The target was an Actinomycetes protein of the polyketide cyclase / dehydrase and lipid transport family. Its binding site was a largely helical surface, where alanines and larger hydrophobic side chains lay beside acidic loop residues.

Target sequence: MPQVDVVDETFVVAPPGAVAAVFADPAAWRGFWPDLRPKVYADRGDEGMRWTVTGALTGTMEVWLEPVLDGTLLHYFLRADLPGSPSPRRLHREKTRRQLAAKALAFRLKTILEDGRAPGCAP

The binder was a 117-residue nanobody, which began as: QVQLVESGGGLVQSGDSLRLSCTASGRTLIGLPLGWYRQAPGKRRELVADINALGITNYADSVKGRFTISRDNTKDTVYLQMNSLKPEDTAVYYCNARDLSRGEEYWGKGTQVTVSS

In silico complex, binder last:
């Protein structure tokens, strides 16, 4: 079981293609995960993206984009470990930090993609 | 049919400002990296500025400090504010959008900018 096991699910009022386009852009990864080095191992297009990660953590990260009515249910997964033999306190702080970062990413994405759009509006 | 349409070009004098606009139809630009390119006669098309979904920008060295790219996702529009124009900025300016998740790239037909001395 990975030391850091984060799951976040957030609805975004945008089509899966618009969400996928953001995650396909490597410059966006540097904005979302400045202390990680993601490397694509599976590009699933409108269904999402899977990365191996190195840097502050080592493991895997994934987004899965589920189309739901007029938007996308964004499923985010981070399954990774801290280097060395971290204390239980450090593990707790890192898991908490990554949980909050996942929610902040989702909120930032909603801000970018829902910019004034009403539910059910054509793009 | 995705279509990008540039506007705002014209003939101006050295030192003037212009604002280019590019508006999409047929799909949203939301989530896409967007850019402005230019091509002067006898030269290859070159990047002027780009901006991604997060608002991260890049500029050619020759325009830094004078040009500003921005985007308005609610209008499916990207802008290029061009200040302190020089004769060497004379070119056809093209709007570009890339859908990296699908490997697709869209170009406008261009708008002429001519800067007289």
């Amino acid at each position: 079981m990975p030391q850091v096991d984060v799951v976040d699910e957030t609805f975004v009022v945008a089509p899966p293609g618009a969400v996928a386009a953001v995650f396909a852009d490597p410059a966006a990864w540097r904005g979302f995960w400045p202390d990680l080095r993601p490397k694509v191992y599976a590009d699933r297009g409108d269904e999402g993206m899977r990365w191996t990660v190195t840097g502050a953590l080592t493991g895997t990260m994934e987004v899965w984009l589920e189309p739901v009515l007029d938007g996308t249910l964004l499923h985010y997964f981070l399954r990774a470990d801290l280097p060395g033999s971290p204390s239980p306190r450090r593990l707790h702080r890192e898991k908490t930090r990554r949980q909050l970062a996942a929610k902040a990413l989702a909120f930032r994405l909603k801000t970018i993609l829902e910019d004034g759009r009403a539910p059910g509006c054509a793009p | 049919q995705v279509q990008l349409v540039e506007s705002g070009g014209g003939l101006v004098q050295s030192g003037d400002s212009l604002r280019l606009s590019c508006t999409a139809s047929g799909r949203t630009l939301i989530g896409l990296p967007l850019g402005w390119y230019r091509q002067a006669p006898g030269k290859r098309r070159e990047l002027v500025a780009d901006i991604n979904a997060l608002g991260i920008t890049n500029y050619a060295d020759s325009v830094k400090g004078r040009f500003t790219i921005s985007r308005d996702n609610t209008k499916d529009t990207v802008y290029l504010q061009m200040n302190s124009l020089k004769p060497e900025d004379t070119a056809v300016y093209y709007c570009n959008a890339r859908d990296l998740s699908r490997g697709e790239e869209y170009w406008g037909k261009g708008t002429q900018v001519t800067v007289s001395s």

Every structure and binding effect described here was computed, not measured. Residues are numbered sequentially along each chain, not by an antibody scheme.

In the starting model, binder Ile30, Leu54 and Leu100 supplied nonpolar contacts from CDR1, CDR2 and CDR3. Binder Asn52 formed a hydrogen bond with target Asp25, and binder Arg102 a salt bridge with target Asp46.

## Mutant 1: Leu54Tyr

Leu54Tyr replaced the CDR2 leucine that lay against target Ala28, Phe32, Arg108 and Ile112. The prediction was that, if this edit were made, the nanobody would bind far worse than the starting design. No reliable pose emerged, but a rigid ring with a polar hydroxyl probably suited this mostly nonpolar patch less well than leucine.

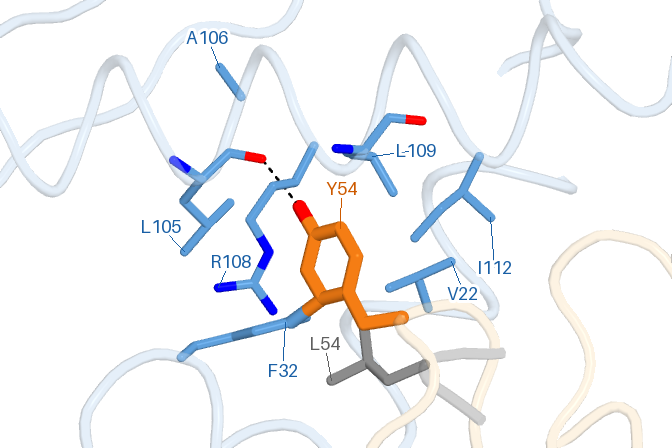
Leu54Tyr, with the old side chain gray, the new one orange and target residues, including Phe32, Arg108 and Ile112, blue. Dashes in these pictures mark polar contacts in a single prediction; a bond that most other predictions lack is treated as absent in the text.

## Mutant 2: Leu100Val

Leu100Val shortened the CDR3 side chain resting on target Ala24 and Asp25. The variant showed sharply reduced predicted binding and could not be placed with confidence. Valine, which branches next to the backbone, may have lacked the reach or disturbed the loop.

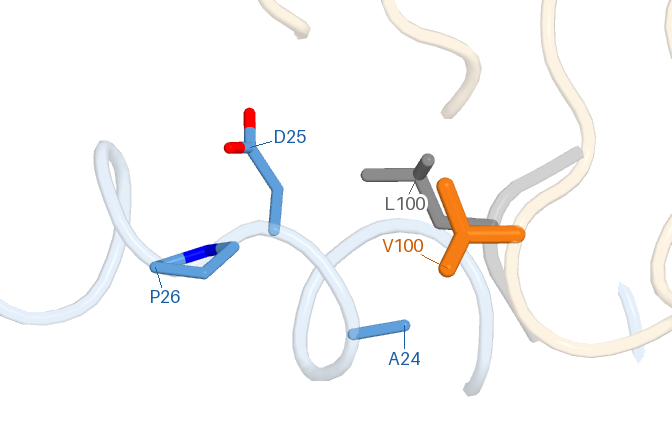
Leu100Val beside target Ala24, Asp25 and Pro26.

## Mutant 3: Ala53Asn/Leu54Met/Leu100Phe

This mutant changed both of those leucines together with CDR2 Ala53, which grazed target Val22 and Ile112. With these edits in place, the binder was predicted to fall far below the running best. Its position on the target was uncertain, and no single edit could be blamed.

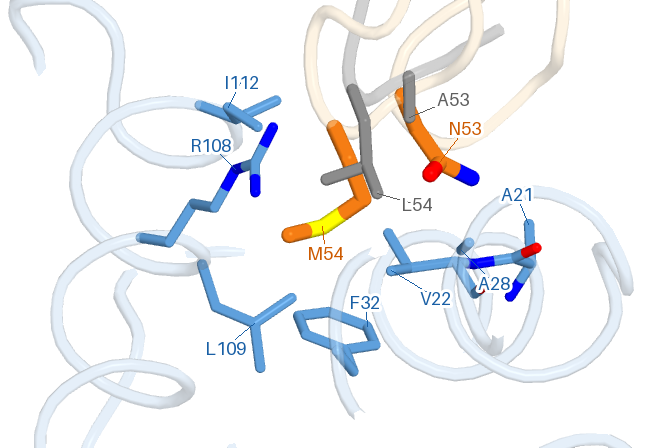
Ala53Asn/Leu54Met near target Val22, Ala28, Phe32 and Ile112.

## Mutant 4: Leu32Ile

Leu32Ile moved a methyl branch in a CDR1 residue that only brushed target Ala21. If the edit were made, the nanobody was expected to bind about equally well. Isoleucine kept the same faint contact. Binder framework residues Asn73 and Thr74 gained backbone hydrogen bonds with target Gly116, without evident benefit, and the edit was not kept.

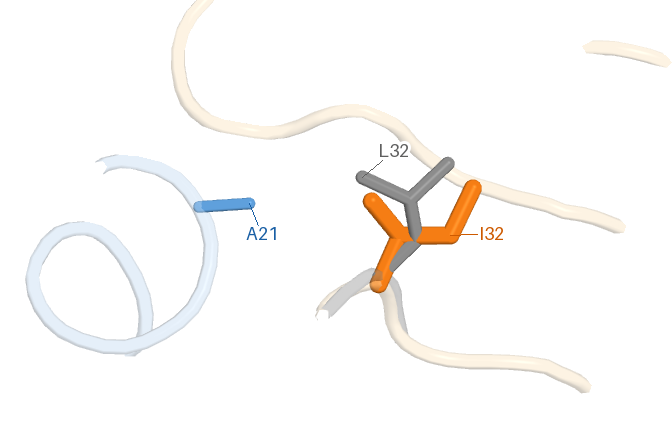
Leu32Ile beside target Ala21.

## Mutant 5: Asn52Glu

Asn52Glu replaced the CDR2 amide that was hydrogen-bonded to target Asp25. The variant showed greatly reduced computed binding. There was no dependable model of the complex, but glutamate had probably exchanged a hydrogen bond for repulsion between like charges.

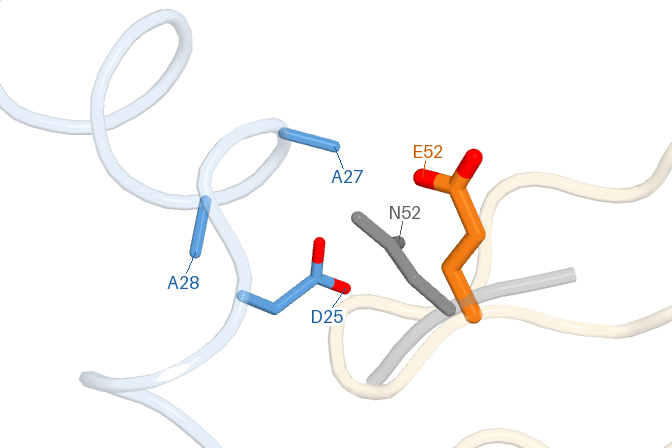
Asn52Glu near target Asp25, Ala27 and Ala28.

## Mutant 6: Ile30Ala/Gly31Ala/Ile56Tyr

Three edits came together. In CDR1, Ile30 had rested on target Leu113, while Gly31 skimmed target Ala18, Ala21, Val22 and Leu113. In CDR2, Ile56 had just reached target Ala27. With Ile30Ala/Gly31Ala/Ile56Tyr in place, the binder was predicted to outperform the running best, and replaced it.

Binder Ala30 made only light contact with target Ile112 and Leu113, but binder Ala31 settled on target Ala18, and binder Tyr56 on target Gly31. The added methyl may have filled a small gap, and the exposed backbone at a glycine offers a flat seat for an aromatic ring. The individual contributions were not separated.

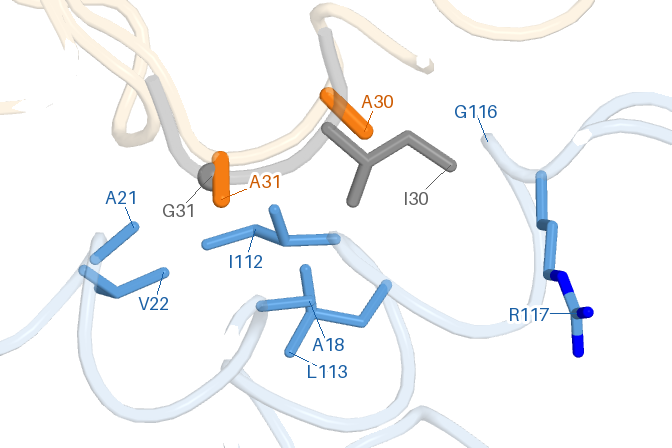
Ile30Ala/Gly31Ala near target Ala18, Ile112 and Leu113.

## Mutant 7: Ala53Met/Leu54Val/Leu100Ile

These edits enlarged binder Ala53 and gave two leucines β-branched replacements. Leu54 had contacted target Ala28, Gly31, Phe32 and Arg108, and Leu100 target Ala24 and Asp25. If all three were made, binding was predicted to be much worse. No convincing pose remained. Crowding at binder position 53 and poorer packing at the other two were both plausible causes.

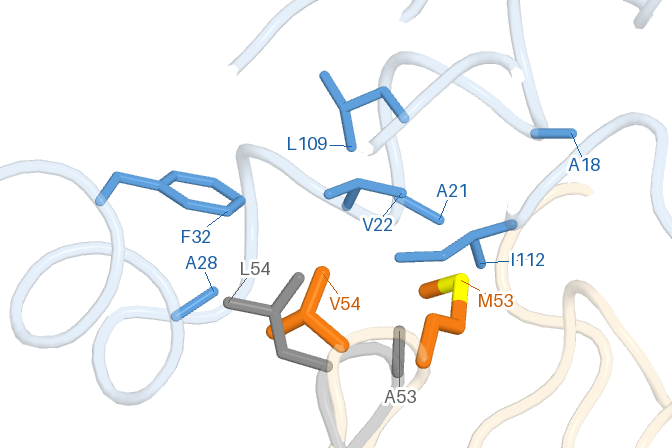
Ala53Met/Leu54Val near target Val22, Ala28, Phe32 and Ile112.

## Mutant 8: Leu100Thr

Leu100Thr put a small polar residue where leucine had covered target Ala24 and Asp25. The variant showed a large loss of predicted binding, with no well-defined placement. Threonine shares valine's shape, suggesting again that a short, β-branched side chain fitted poorly.

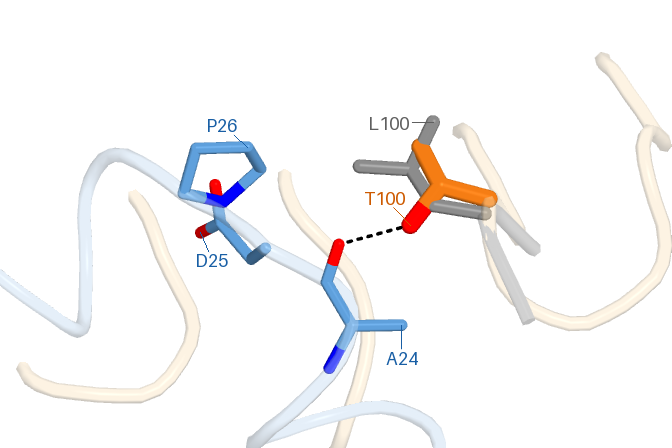
Leu100Thr beside target Ala24, Asp25 and Pro26.

## Mutant 9: Ala31Leu

Ala31Leu enlarged the new CDR1 alanine that sat on target Ala18. With leucine in place, the binder was predicted to underperform the running best by a wide margin. Its contacts could not be established, but a space that accepted a methyl group probably had no room for leucine.

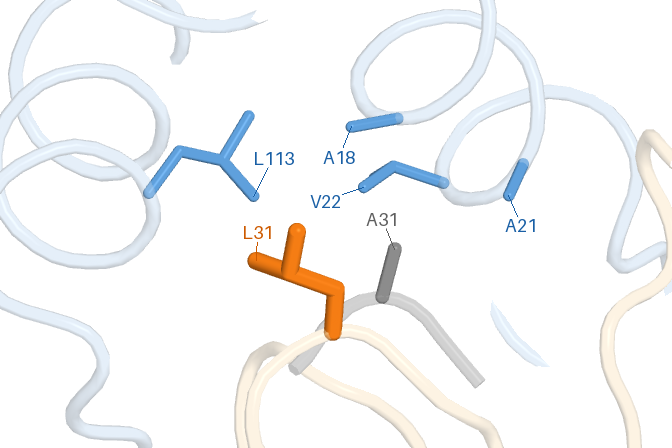
Ala31Leu near target Ala18, Ala21, Val22 and Leu113.

## Mutant 10: Leu54Ala/Ser101Lys/Arg102Gln

This mutant cut back binder Leu54 from the patch around target Phe32 and changed two CDR3 residues: Ser101, which touched target Ala20, and Arg102, the partner of target Asp46. If these edits were made, far worse binding was expected. No trustworthy pose was found. Lost hydrophobic packing and removal of the salt bridge's positive charge were likely causes, though the lysine could also have contributed.

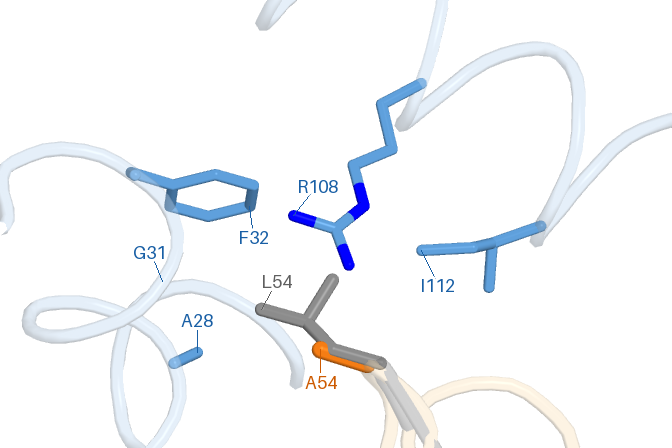
Leu54Ala, laid onto the earlier design's pose, near target Ala28, Phe32, Arg108 and Ile112.

## Mutant 11: Ala31Phe/Pro33Arg/Ser101Met

Larger residues replaced binder Ala31 and Ser101, which lay on target Ala18 and Ala20 respectively, and CDR1 Pro33, which grazed target Asp25. The variant showed heavily reduced binding in the prediction, and its orientation was unresolved. Crowding at binder position 31 would agree with Ala31Leu, although the other edits could not be excluded.

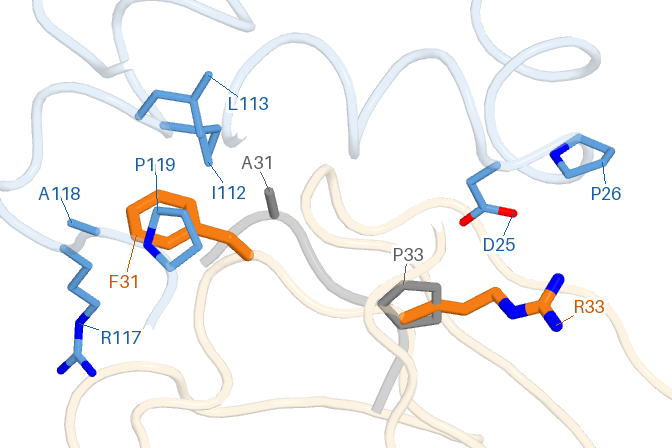
Ala31Phe/Pro33Arg near target Asp25, Pro26, Ile112 and Leu113.

## Mutant 12: Leu29Phe

Leu29Phe changed a CDR1 residue with no consistent target contact. With phenylalanine in place, the binder surpassed the running best in predicted binding, and the edit was carried forward. The ring made no lasting contact either, so the interface did not explain the gain; it may have steadied the loop from within.

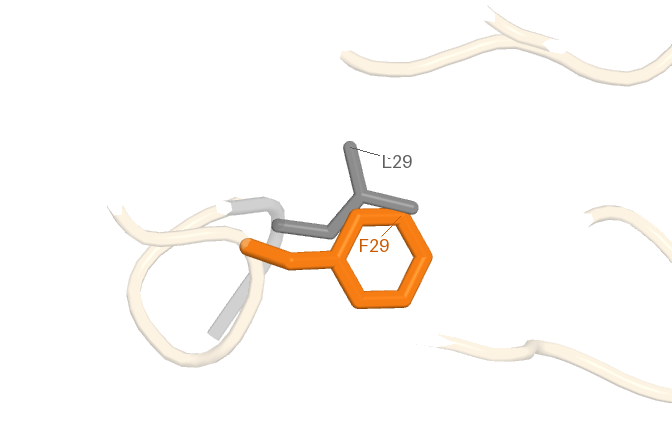
Leu29Phe, with no target residue near enough to be drawn.

## Mutant 13: Leu54Val

Leu54Val, now alone, shortened the side chain facing target Ala28, Phe32, Arg108 and Ile112. If this edit were made, the nanobody was predicted to bind worse. Valine touched the same residues but, being a carbon smaller, presumably filled the space less snugly.

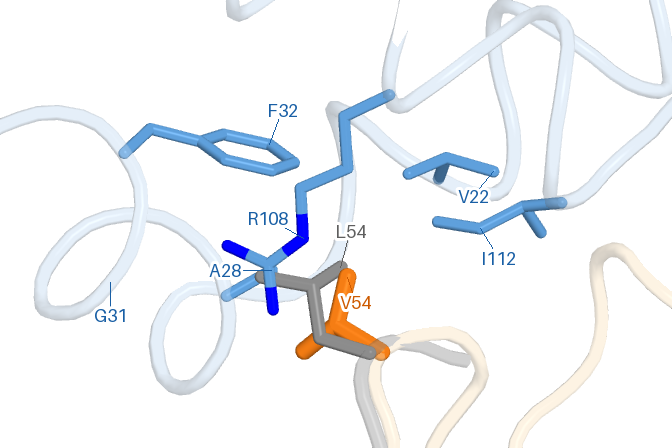
Leu54Val against target Ala28, Phe32, Arg108 and Ile112.

## Mutant 14: Leu32Phe

Leu32Phe introduced a ring at the CDR1 position that brushed target Ala21. The variant showed essentially unchanged modelled binding and was not kept. Phenylalanine had no persistent contact with the target, suggesting that the original touch mattered little.

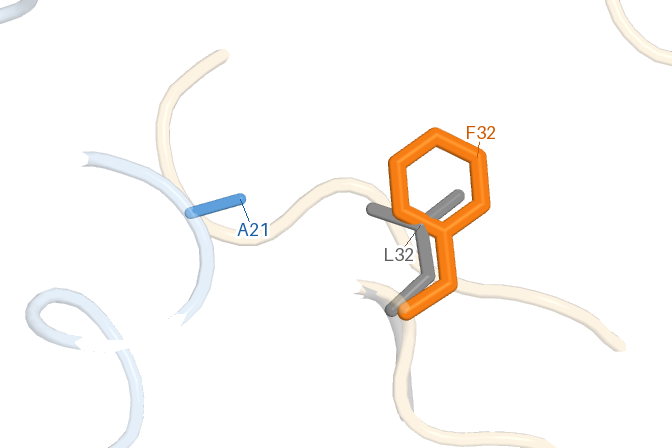
Leu32Phe with target Ala21.

## Mutant 15: Leu100Phe

Leu100Phe, on its own, enlarged the CDR3 residue lying across target Ala24 and Asp25. With this edit in place, the binder was predicted to roughly match the running best, which kept its leucine. The ring preserved those contacts and reached target Pro26, while binder Pro33 came to rest on target Asp25. Extra bulk seemed tolerable but unrewarded, which cast suspicion on the CDR2 edits of mutant 3, although that background differed.

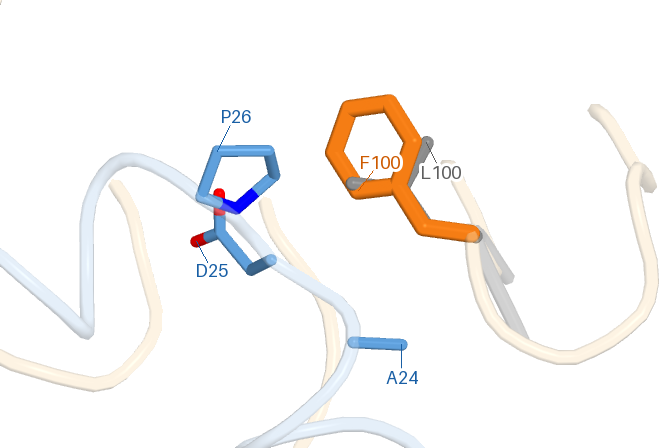
Leu100Phe against target Ala24, Asp25 and Pro26.

## Mutant 16: Leu54Phe

Leu54Phe placed a nonpolar ring where leucine met target Ala28, Phe32, Arg108 and Ile112. If the edit were made, binding was computed to be far worse. Phenylalanine retained those neighbors and added target Val22, so lost contacts were not the explanation. Taken with tyrosine and valine, it suggested a patch selective for leucine's size and shape.

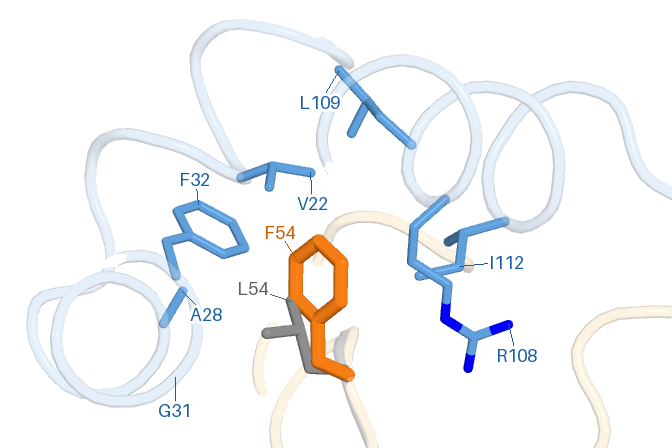
Leu54Phe among target Val22, Ala28, Phe32, Arg108 and Ile112.

## Mutant 17: Ser101Asn

Ser101Asn lengthened the polar CDR3 residue that rested on target Ala20. The variant showed improved predicted binding and became the running best. Asparagine kept that contact, extended to target Ala21 and Gly45, and formed a hydrogen bond with target Asp46. Its amide probably reinforced the neighboring salt bridge from binder Arg102.

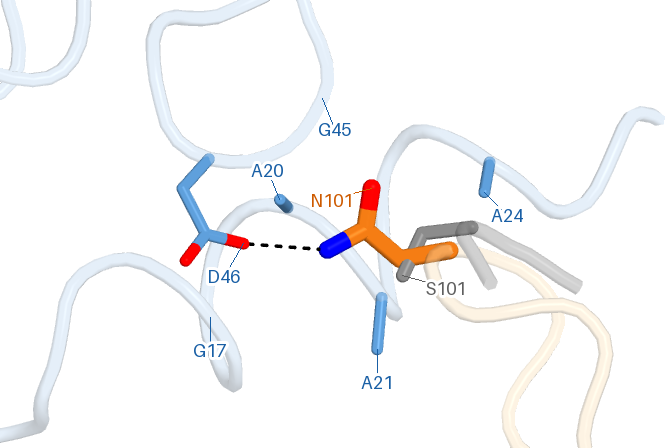
Ser101Asn near target Ala20, Ala21, Gly45 and Asp46.

## What the predictions favored

The best design overall carried Leu29Phe/Ile30Ala/Gly31Ala/Ile56Tyr/Ser101Asn. It had a confidently modelled interface and was predicted to bind far better than the start.

Final sequence: QVQLVESGGGLVQSGDSLRLSCTASGRTFAALPLGWYRQAPGKRRELVADINALGYTNYADSVKGRFTISRDNTKDTVYLQMNSLKPEDTAVYYCNARDLNRGEEYWGKGTQVTVSS

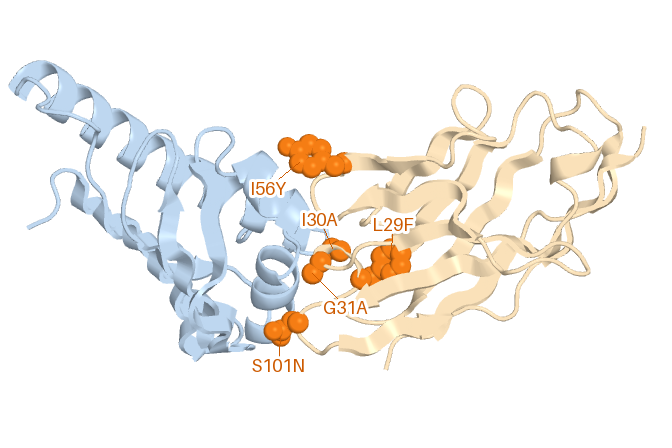
The final complex, with the target pale blue, the binder pale orange and side chains that differ from the start as orange spheres.

The predictions favored closely fitted nonpolar contacts alongside partners for the target's aspartates. Binder position 54 did best with leucine against target Ala28, Phe32 and Ile112, while position 100 accepted leucine or phenylalanine over target Ala24 and Asp25. Binder Asn52 served target Asp25, and binder Asn101 and Arg102 served target Asp46, though the arginine was never changed alone. In the binder, Ala30, Ala31 and Tyr56 were favored as a group, Phe29 helped without steady contact, and position 32 was indifferent to the changes tried.

The predictions argued against aromatic or smaller residues at binder position 54, short β-branched residues at 100, bulk at 31 and a negative charge at 52. On this surface, fit appeared to matter more than the number of residues touched.